A nanobody against an alphaproteobacterial ribonucleoside-diphosphate reductase

A glutamate on a β-strand stands out at this site, with all three of the nanobody's binding loops meeting around it. It belongs to ribonucleoside-diphosphate reductase from Alphaproteobacteria, an enzyme that makes DNA building blocks. Every structure and every effect on binding described here comes from computer prediction rather than from the bench.

The target, possibly a single domain of the enzyme: MPNRRASETFDLEVAGLTYTATISRFDDGRPGEVFITSNKTGSAADTAARDAAIVASIAMQYGAPVDVIRRALCRDSSGRANGPLGVVLDLVAEGGAS

The starting nanobody: QVQLQESGGGTVQPGGSLKLSCSAAPEIADSLSFMGWFRQAPGQEREFVAGISLGGGRTYYADSVKGRFTISRDNAMNAVYLQMNSVKAEDTAVYYCAASRIAVSGRPPEFLDYWGQGTQVTVSS

This is the structural model for those sequences.
């Protein structure tokens, strides 16, 4: 059964660490949930990514625009995302779908 | 200050083989997620050739080199290699090593954090 773009999964690497991210959308197409894990389960990077994704998900479900969230996250001097949450939200916001 | 160092360029006959190497300085090696090769012929834009994600090991190739070039890596040496086989006159270019902090599966990154100075490959009879 197809979902209505309810979730998409990305494999990404940031600063030499690997992550799997899943993002899902409300019926109107806005991102509503994000999950991120590192393949090093239980590591500091894994915990930080999971907690950041949980907080971002709660914020989006309570109405925070994804553009506000992603622009507030840590960025390097070039303005690119520093961490895995920022990478995922930038991909979704700039691609409009995935 | 040299963060990516290419070697192995030179002159090769059509149909021949050449192996390029690129090593990353220890200062950046742990932060890299992708390393790859681009090339630029005179009067042309720089184009992607081949790349490898450093965590997952997935490889990417431009259509023009698929089946002829192979990218590989050596984690102990912080290095990637481009094996160029069955070379053609069209492969003549300066080859640049490049690397990124970010890799997303399914495609080479569009933004590269580091670039080497380039090594000339010339295919001539």

Numbering runs sequentially along each chain, without an antibody scheme. The glutamate is target E13, and the site also takes in nearby loops and a helical surface bearing target V87, L91 and E94. Swaps are always in the binder, and each mutant is built on and compared with the baseline, the best design so far.

1. S33->A + S53->R + F111->M: a far worse binder, by prediction. In the baseline, S33 of CDR1 hydrogen-bonds to the backbone of target A15 and G16, S53 of CDR2 hydrogen-bonds to target E13, and F111 of CDR3 rests on target R80. The mutant has no reliable placement on the target. Losing both hydroxyls is a plausible cause.

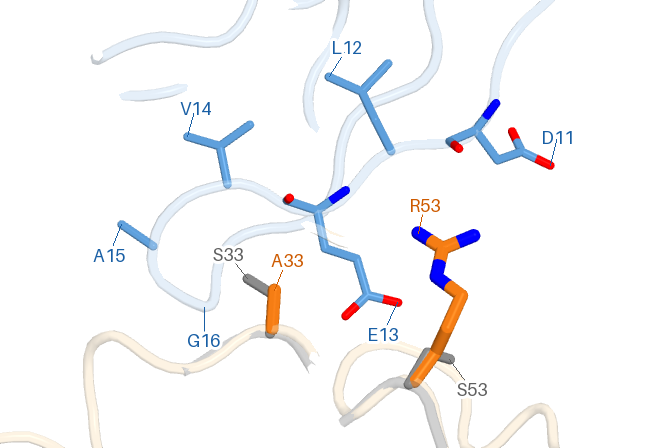
S33->A + S53->R overlaid on the baseline pose near target E13, A15 and G16, with old side chains gray, new ones orange and target residues blue. These views use one predicted model apiece and draw its polar contacts as dashes; a bond that most other predictions lack is treated as absent in the text.

2. Following I102->A + S105->D + R107->F, the complex shows severely impaired predicted binding. These CDR3 swaps shorten the side chain covering target V87, put an acid beside target D11 and remove a charge at the edge of the interface. No trustworthy pose emerges, so lost hydrophobic contact at 102 is only one candidate explanation.

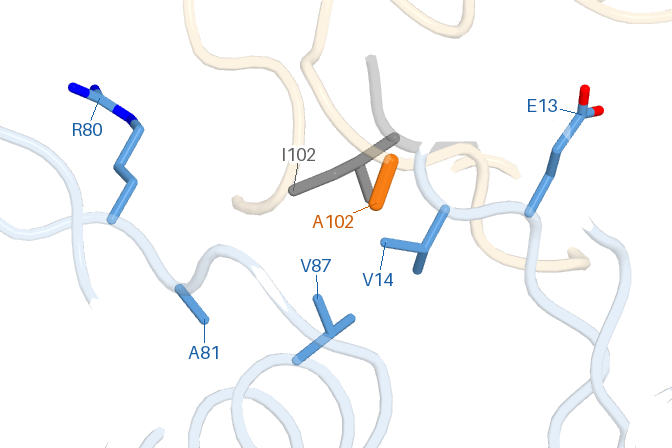
I102->A with target V14, R80 and V87.

3. Given S31->T + S53->L + A103->Y, predicted binding drops steeply. S31 only grazes the target, whereas S53 and A103 both engage target E13. Leucine cannot replace the serine's hydrogen bond, and tyrosine may crowd the glutamate, but the pose is too uncertain to tell.

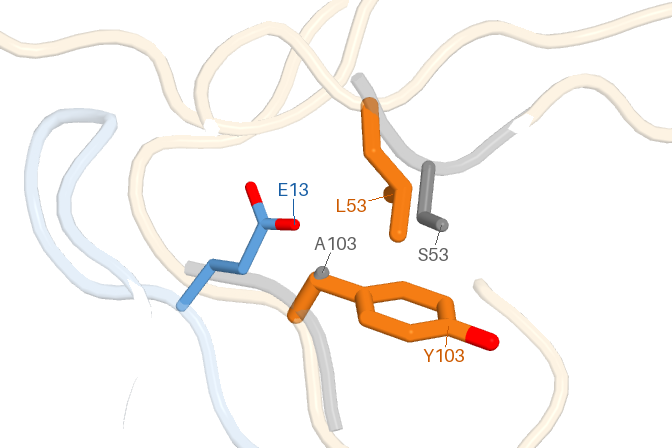
A103->Y + S53->L around target E13.

4. A103->H + S105->D seems to help binding in the model, and this mutant becomes the baseline. Both positions keep their backbone hydrogen bonds to the target strand, 103 with E13 and 105 with D11. Binder R101 gains a hydrogen bond to the backbone of target N82. Histidine may offer the glutamate a broader, more polar surface, perhaps outweighing the like charges of binder D105 and target D11, though neither swap is tested alone.

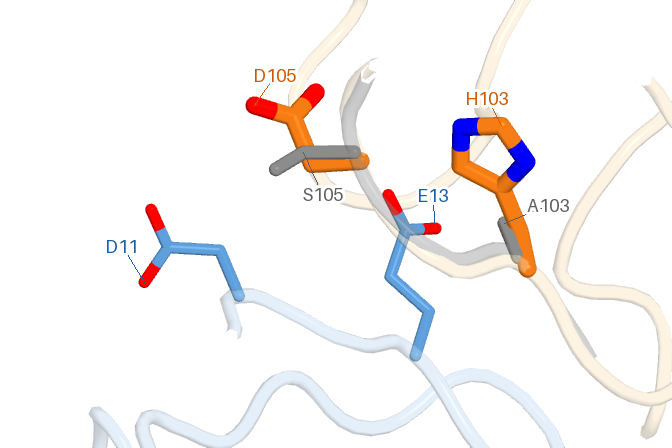
A103->H + S105->D beside target E13 and D11.

5. In the D30->F + S31->D + F111->Y variant, predicted recognition of the target is far poorer than in the baseline. Binder D30 and S31 merely brush target A15 and G16, and tyrosine adds only a hydroxyl to the ring near target R80. These contacts do not explain why the mutant cannot be placed reliably.

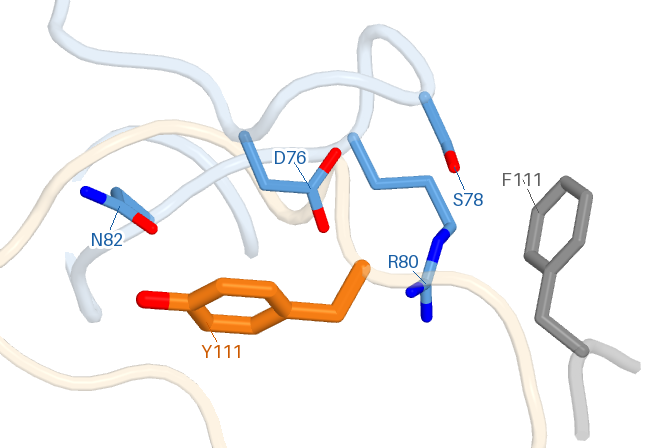
F111->Y overlaid on the baseline pose near target D76, R80 and N82.

6. S53->G + S100->A + H103->R: a much worse predicted binder. Binder S100 hardly reaches target R80, but the other swaps remove the hydroxyl and the ring that attend target E13. Arginine might seem a natural partner for glutamate, yet no dependable pose results. Opposite charge is useful only where the side chain fits.

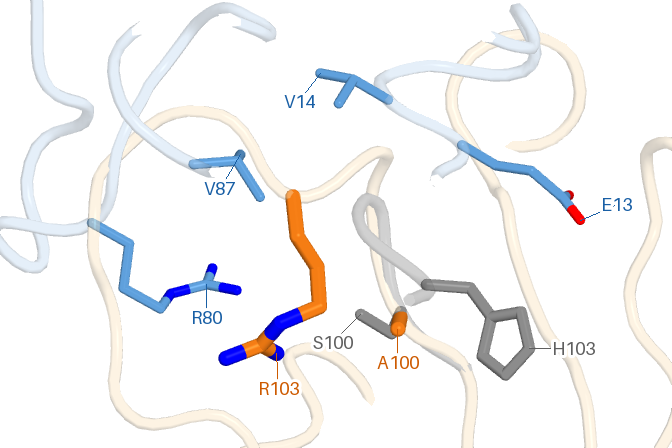
H103->R + S100->A overlaid on the baseline pose near target E13 and R80.

7. Following G55->V + D105->K + P109->G, the complex shows improved predicted binding, and all three swaps carry forward. V55 in CDR2 trades the glycine's backbone hydrogen bond to target E13 for packing against E13 and G16. K105 keeps the strand pairing and turns repulsion from target D11 into a salt bridge, a likely benefit. Position 109 makes no lasting contact either way. Elsewhere, binder V104 now lies against target L12, and the backbone of binder L112 hydrogen-bonds to target R80.

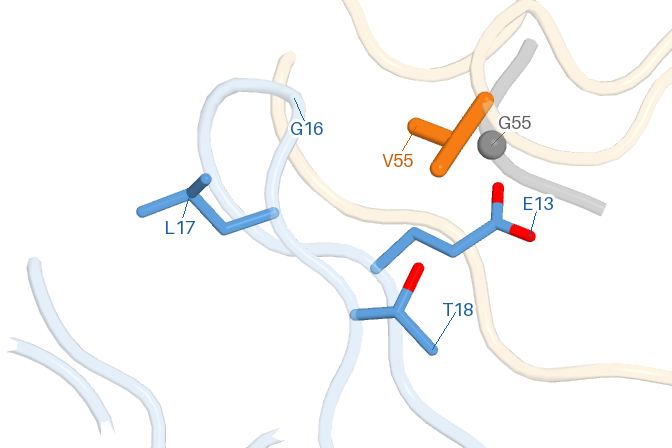
G55->V with target E13, G16 and T18.

8. Given S33->K + S53->R + H103->N, modelled binding falls sharply. All three original side chains touch target E13, and the mutant leaves no credible pose. Long, positive side chains probably cannot reproduce the short-range hydrogen bonds of the serines, however acidic their neighbor.

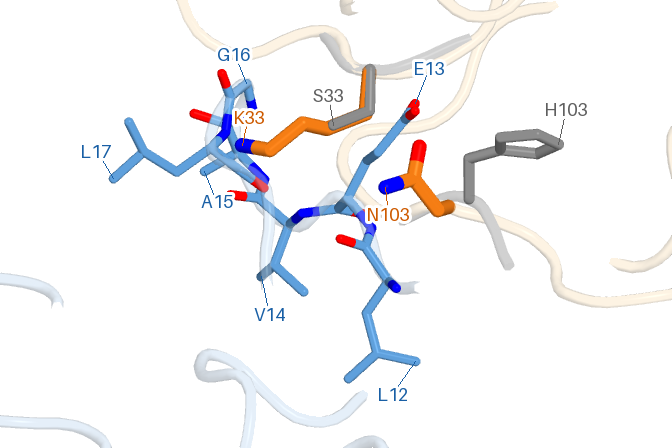
S33->K + H103->N overlaid on the baseline pose near target E13, A15 and G16.

9. D30->R + S31->L + R101->Q seems to hurt predicted binding badly. The CDR1 positions remain marginal. In CDR3, Q101 keeps the backbone bond to target A15 but loses the arginine's salt bridge to target D76 and its hydrogen bonds to the backbone of A81 and N82. Binder I102 also comes off target R80. Shorter and neutral, glutamine appears unable to anchor this target loop.

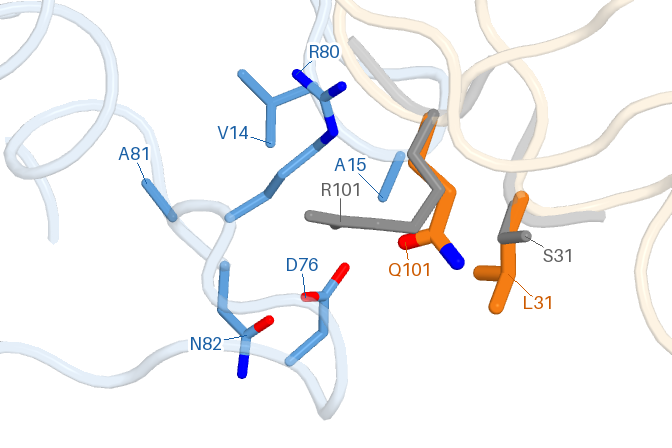
R101->Q + S31->L with target A15, D76, A81 and N82.

10. In the K105->H + R107->Y + F111->R variant, modelled recognition is much poorer than in the baseline. H105 still pairs with the strand but gives up the salt bridge to target D11, and Y107 loses the arginine's faint contacts. R111 engages target R80 and forms a salt bridge with target E94, yet this gain apparently fails to cover the losses.

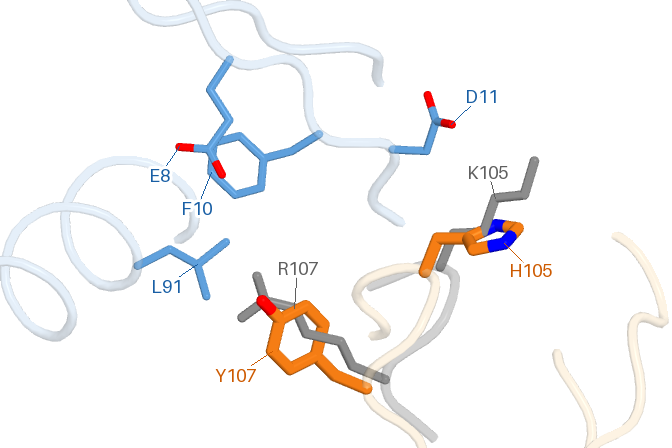
K105->H + R107->Y with target F10, D11 and L91.

11. I102->R + K105->T: a considerably worse binder in the prediction. One swap puts a charge where isoleucine nestles against target R80 and V87, and the other removes the positive partner of target D11. Either could be costly, and the pose is too doubtful to separate them.

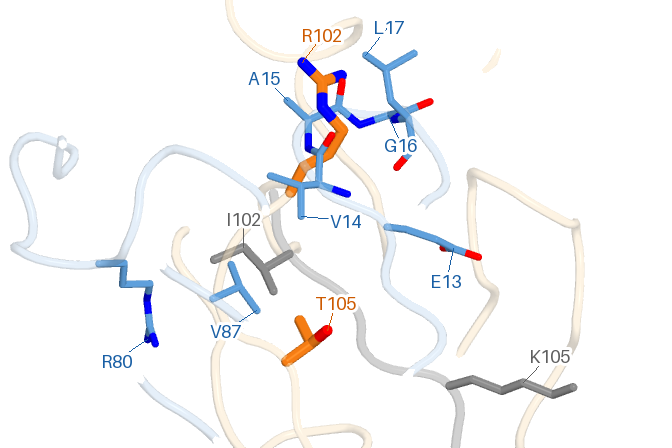
I102->R + K105->T overlaid on the baseline pose near target E13, R80 and V87.

12. Following R101->I + K105->L, the complex shows greatly impaired predicted binding. Both backbones stay bonded to the target, and the new side chains lean on it, I101 on A15 and L105 on D11 and E13. Gone are the salt bridges to target D76 and D11 and the hydrogen bonds to target A81 and N82. Hydrophobic contact looks a poor substitute at these polar spots.

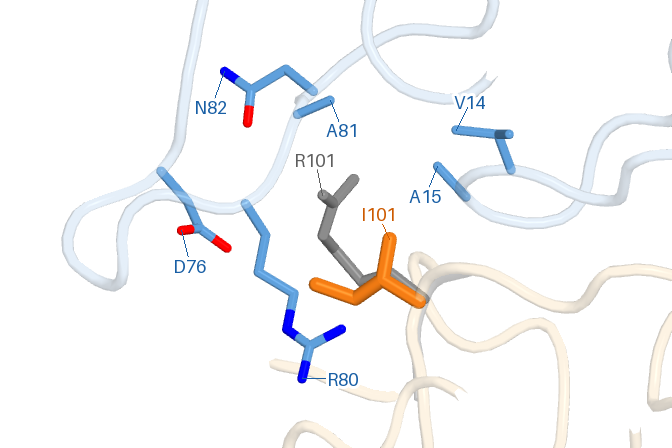
R101->I with target A15, D76, A81 and N82.

13. Given S33->T + F111->L, computed binding drops a long way. Position 111 only skims target R80 and L91, before and after. T33 sits against target E13 and V14 but no longer hydrogen-bonds to A15 and G16, and binder R101 loses its bonds to the backbone of target A15 and N82. Threonine keeps the hydroxyl, so its extra methyl may be disturbing a tight fit.

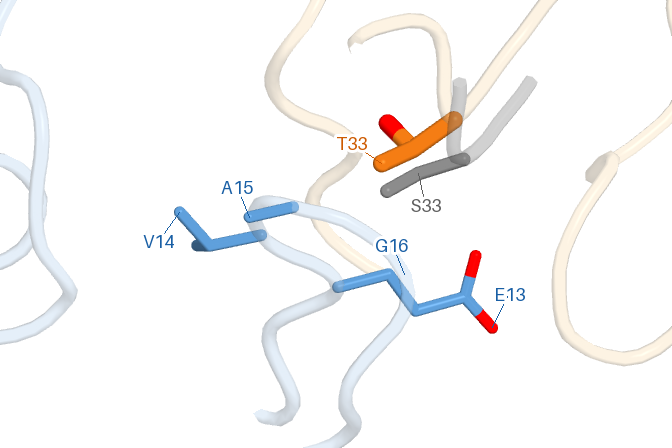
S33->T with target E13, V14, A15 and G16.

14. V55->H + R101->Y + I102->R seems to hurt binding in the model. H55 hydrogen-bonds to the backbone of target G16 but leaves E13. Y101 abandons the arginine's network to rest on target R80, while R102 lies along target V87 and L91 and forms a salt bridge with E94. Binder S33 loses its hydrogen bonds, and binder V104 its contact with target L12. The new contacts apparently do not repay the loosened hold on the strand and loops.

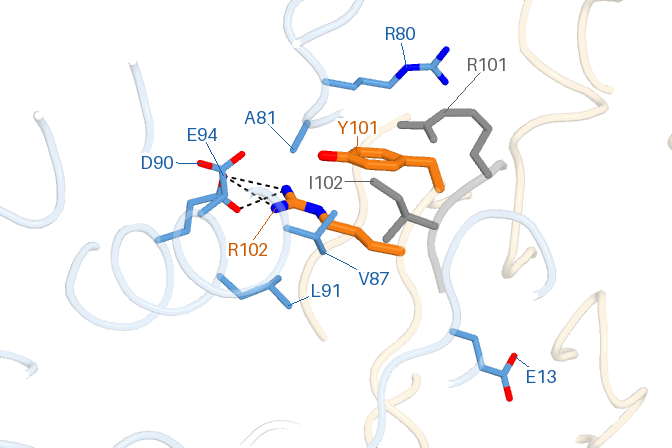
R101->Y + I102->R with target R80, V87, L91 and E94.

15. In the I102->P + F111->I variant, predicted recognition is far below that of the baseline, with no convincing pose. F111 has little target contact to lose, but I102 covers target R80 and V87. Proline shortens that side chain and constrains the backbone, which may distort the strand pairing on either side.

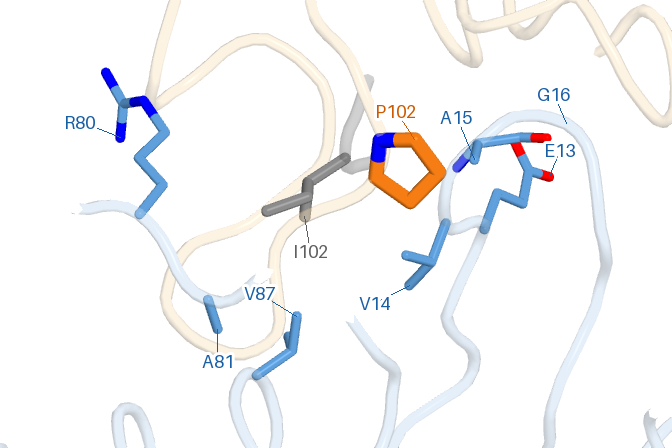
I102->P overlaid on the baseline pose near target V14, R80 and V87.

16. S31->D + G56->R + L112->I: a better predicted binder, and the new baseline. D31 stays peripheral, and I112 keeps the backbone hydrogen bond to target R80. The visible change is in CDR2, where a glycine that scarcely meets target E13 becomes an arginine that forms a salt bridge with it and lies against target T18. That is the likeliest source of the gain, although the swaps come together.

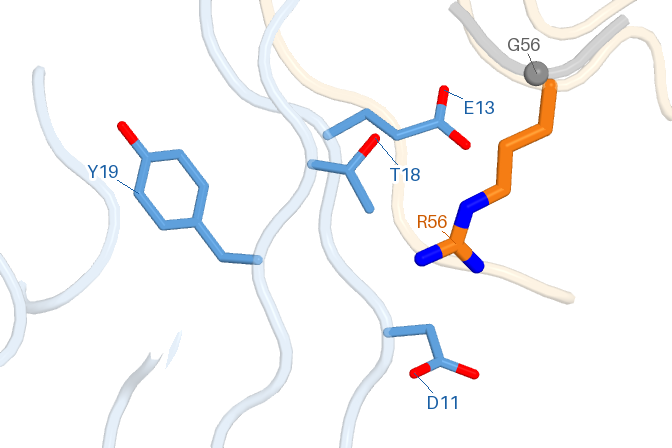
G56->R with target E13 and T18.

17. Following S53->Y + E110->Y + I112->Y, the complex shows heavily impaired modelled binding and no settled pose. Binder E110 is barely in reach of target R80, and I112 bonds to it through the backbone. S53 uses its side chain, making it the first suspect: tyrosine would hold its hydroxyl much farther out than the bond to target E13 requires.

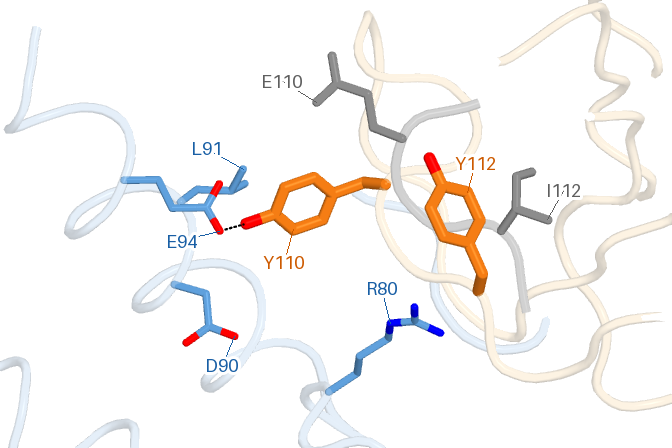
E110->Y + I112->Y with target R80, L91 and E94.

18. Given S33->R + I102->P + V104->Y, predicted binding plunges. The swaps remove the serine bonded to target A15 and G16, the isoleucine on target V87 and the valine fitted against target L12 and L91. Excess bulk and a constrained backbone are both plausible causes, but no firm pose is available to check.

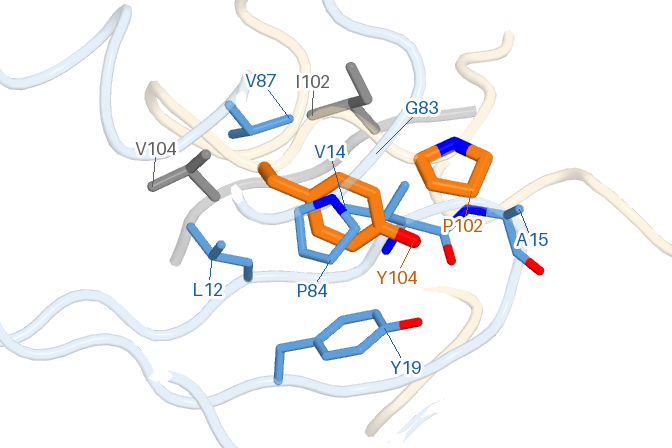
V104->Y + I102->P overlaid on the baseline pose near target L12, V14 and V87.

19. L32->H + S33->G + S53->T seems to hurt computed binding severely. H32 settles against target G16, and T53 preserves the hydrogen bond to target E13. G33, however, cannot make the serine's bonds to target A15 and G16. Binder R101 loses its backbone bond to A15, and binder H103 no longer packs against E13. Added contact from binder F111 and D113, on target L91 and R80, does not compensate. As with threonine at 33, the serine's loss may unsettle neighboring CDR3.

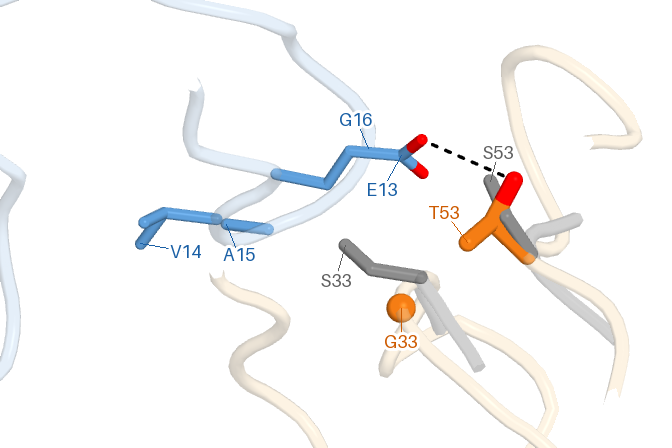
S33->G + S53->T with target E13, A15 and G16.

The best design is mutant 16, predicted to bind far better than the start, with a confidently modelled interface. Its net changes are S31->D + G55->V + G56->R + A103->H + S105->K + P109->G + L112->I.

Its sequence: QVQLQESGGGTVQPGGSLKLSCSAAPEIADDLSFMGWFRQAPGQEREFVAGISLVRGRTYYADSVKGRFTISRDNAMNAVYLQMNSVKAEDTAVYYCAASRIHVKGRPGEFIDYWGQGTQVTVSS

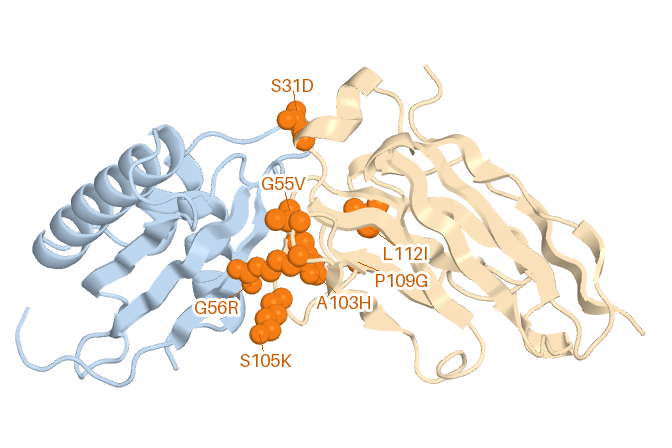
The final complex, target pale blue and binder pale orange, with side chains that differ from the start as orange spheres.

The predictions favor a CDR3 that pairs backbone to backbone with target D11, E13 and A15, with positive side chains placed to reach the target's acids. Binder R101 meets target D76 and the backbone of A81 and N82, K105 meets D11, and R56 meets E13. At the periphery, binder R107 reaches target E94 and D113 pairs with target R80.

Around target E13 and the adjoining loop, the favored binder residues are small hydrogen-bonding serines at 33 and 53, with V55 and H103 packed against the glutamate. The hydrophobic patch of target L12, V87 and L91 suits the branched, nonpolar I102 and V104.

The predictions argue against replacing either serine, neutralizing 101, trading away the lysine at 105, or putting alanine, proline or arginine at 102. Every mutant that replaces F111 also fares badly, for reasons its light contacts do not explain. Because the swaps always come in groups, these preferences are inferences, best supported where a specific contact disappears along with the side chain.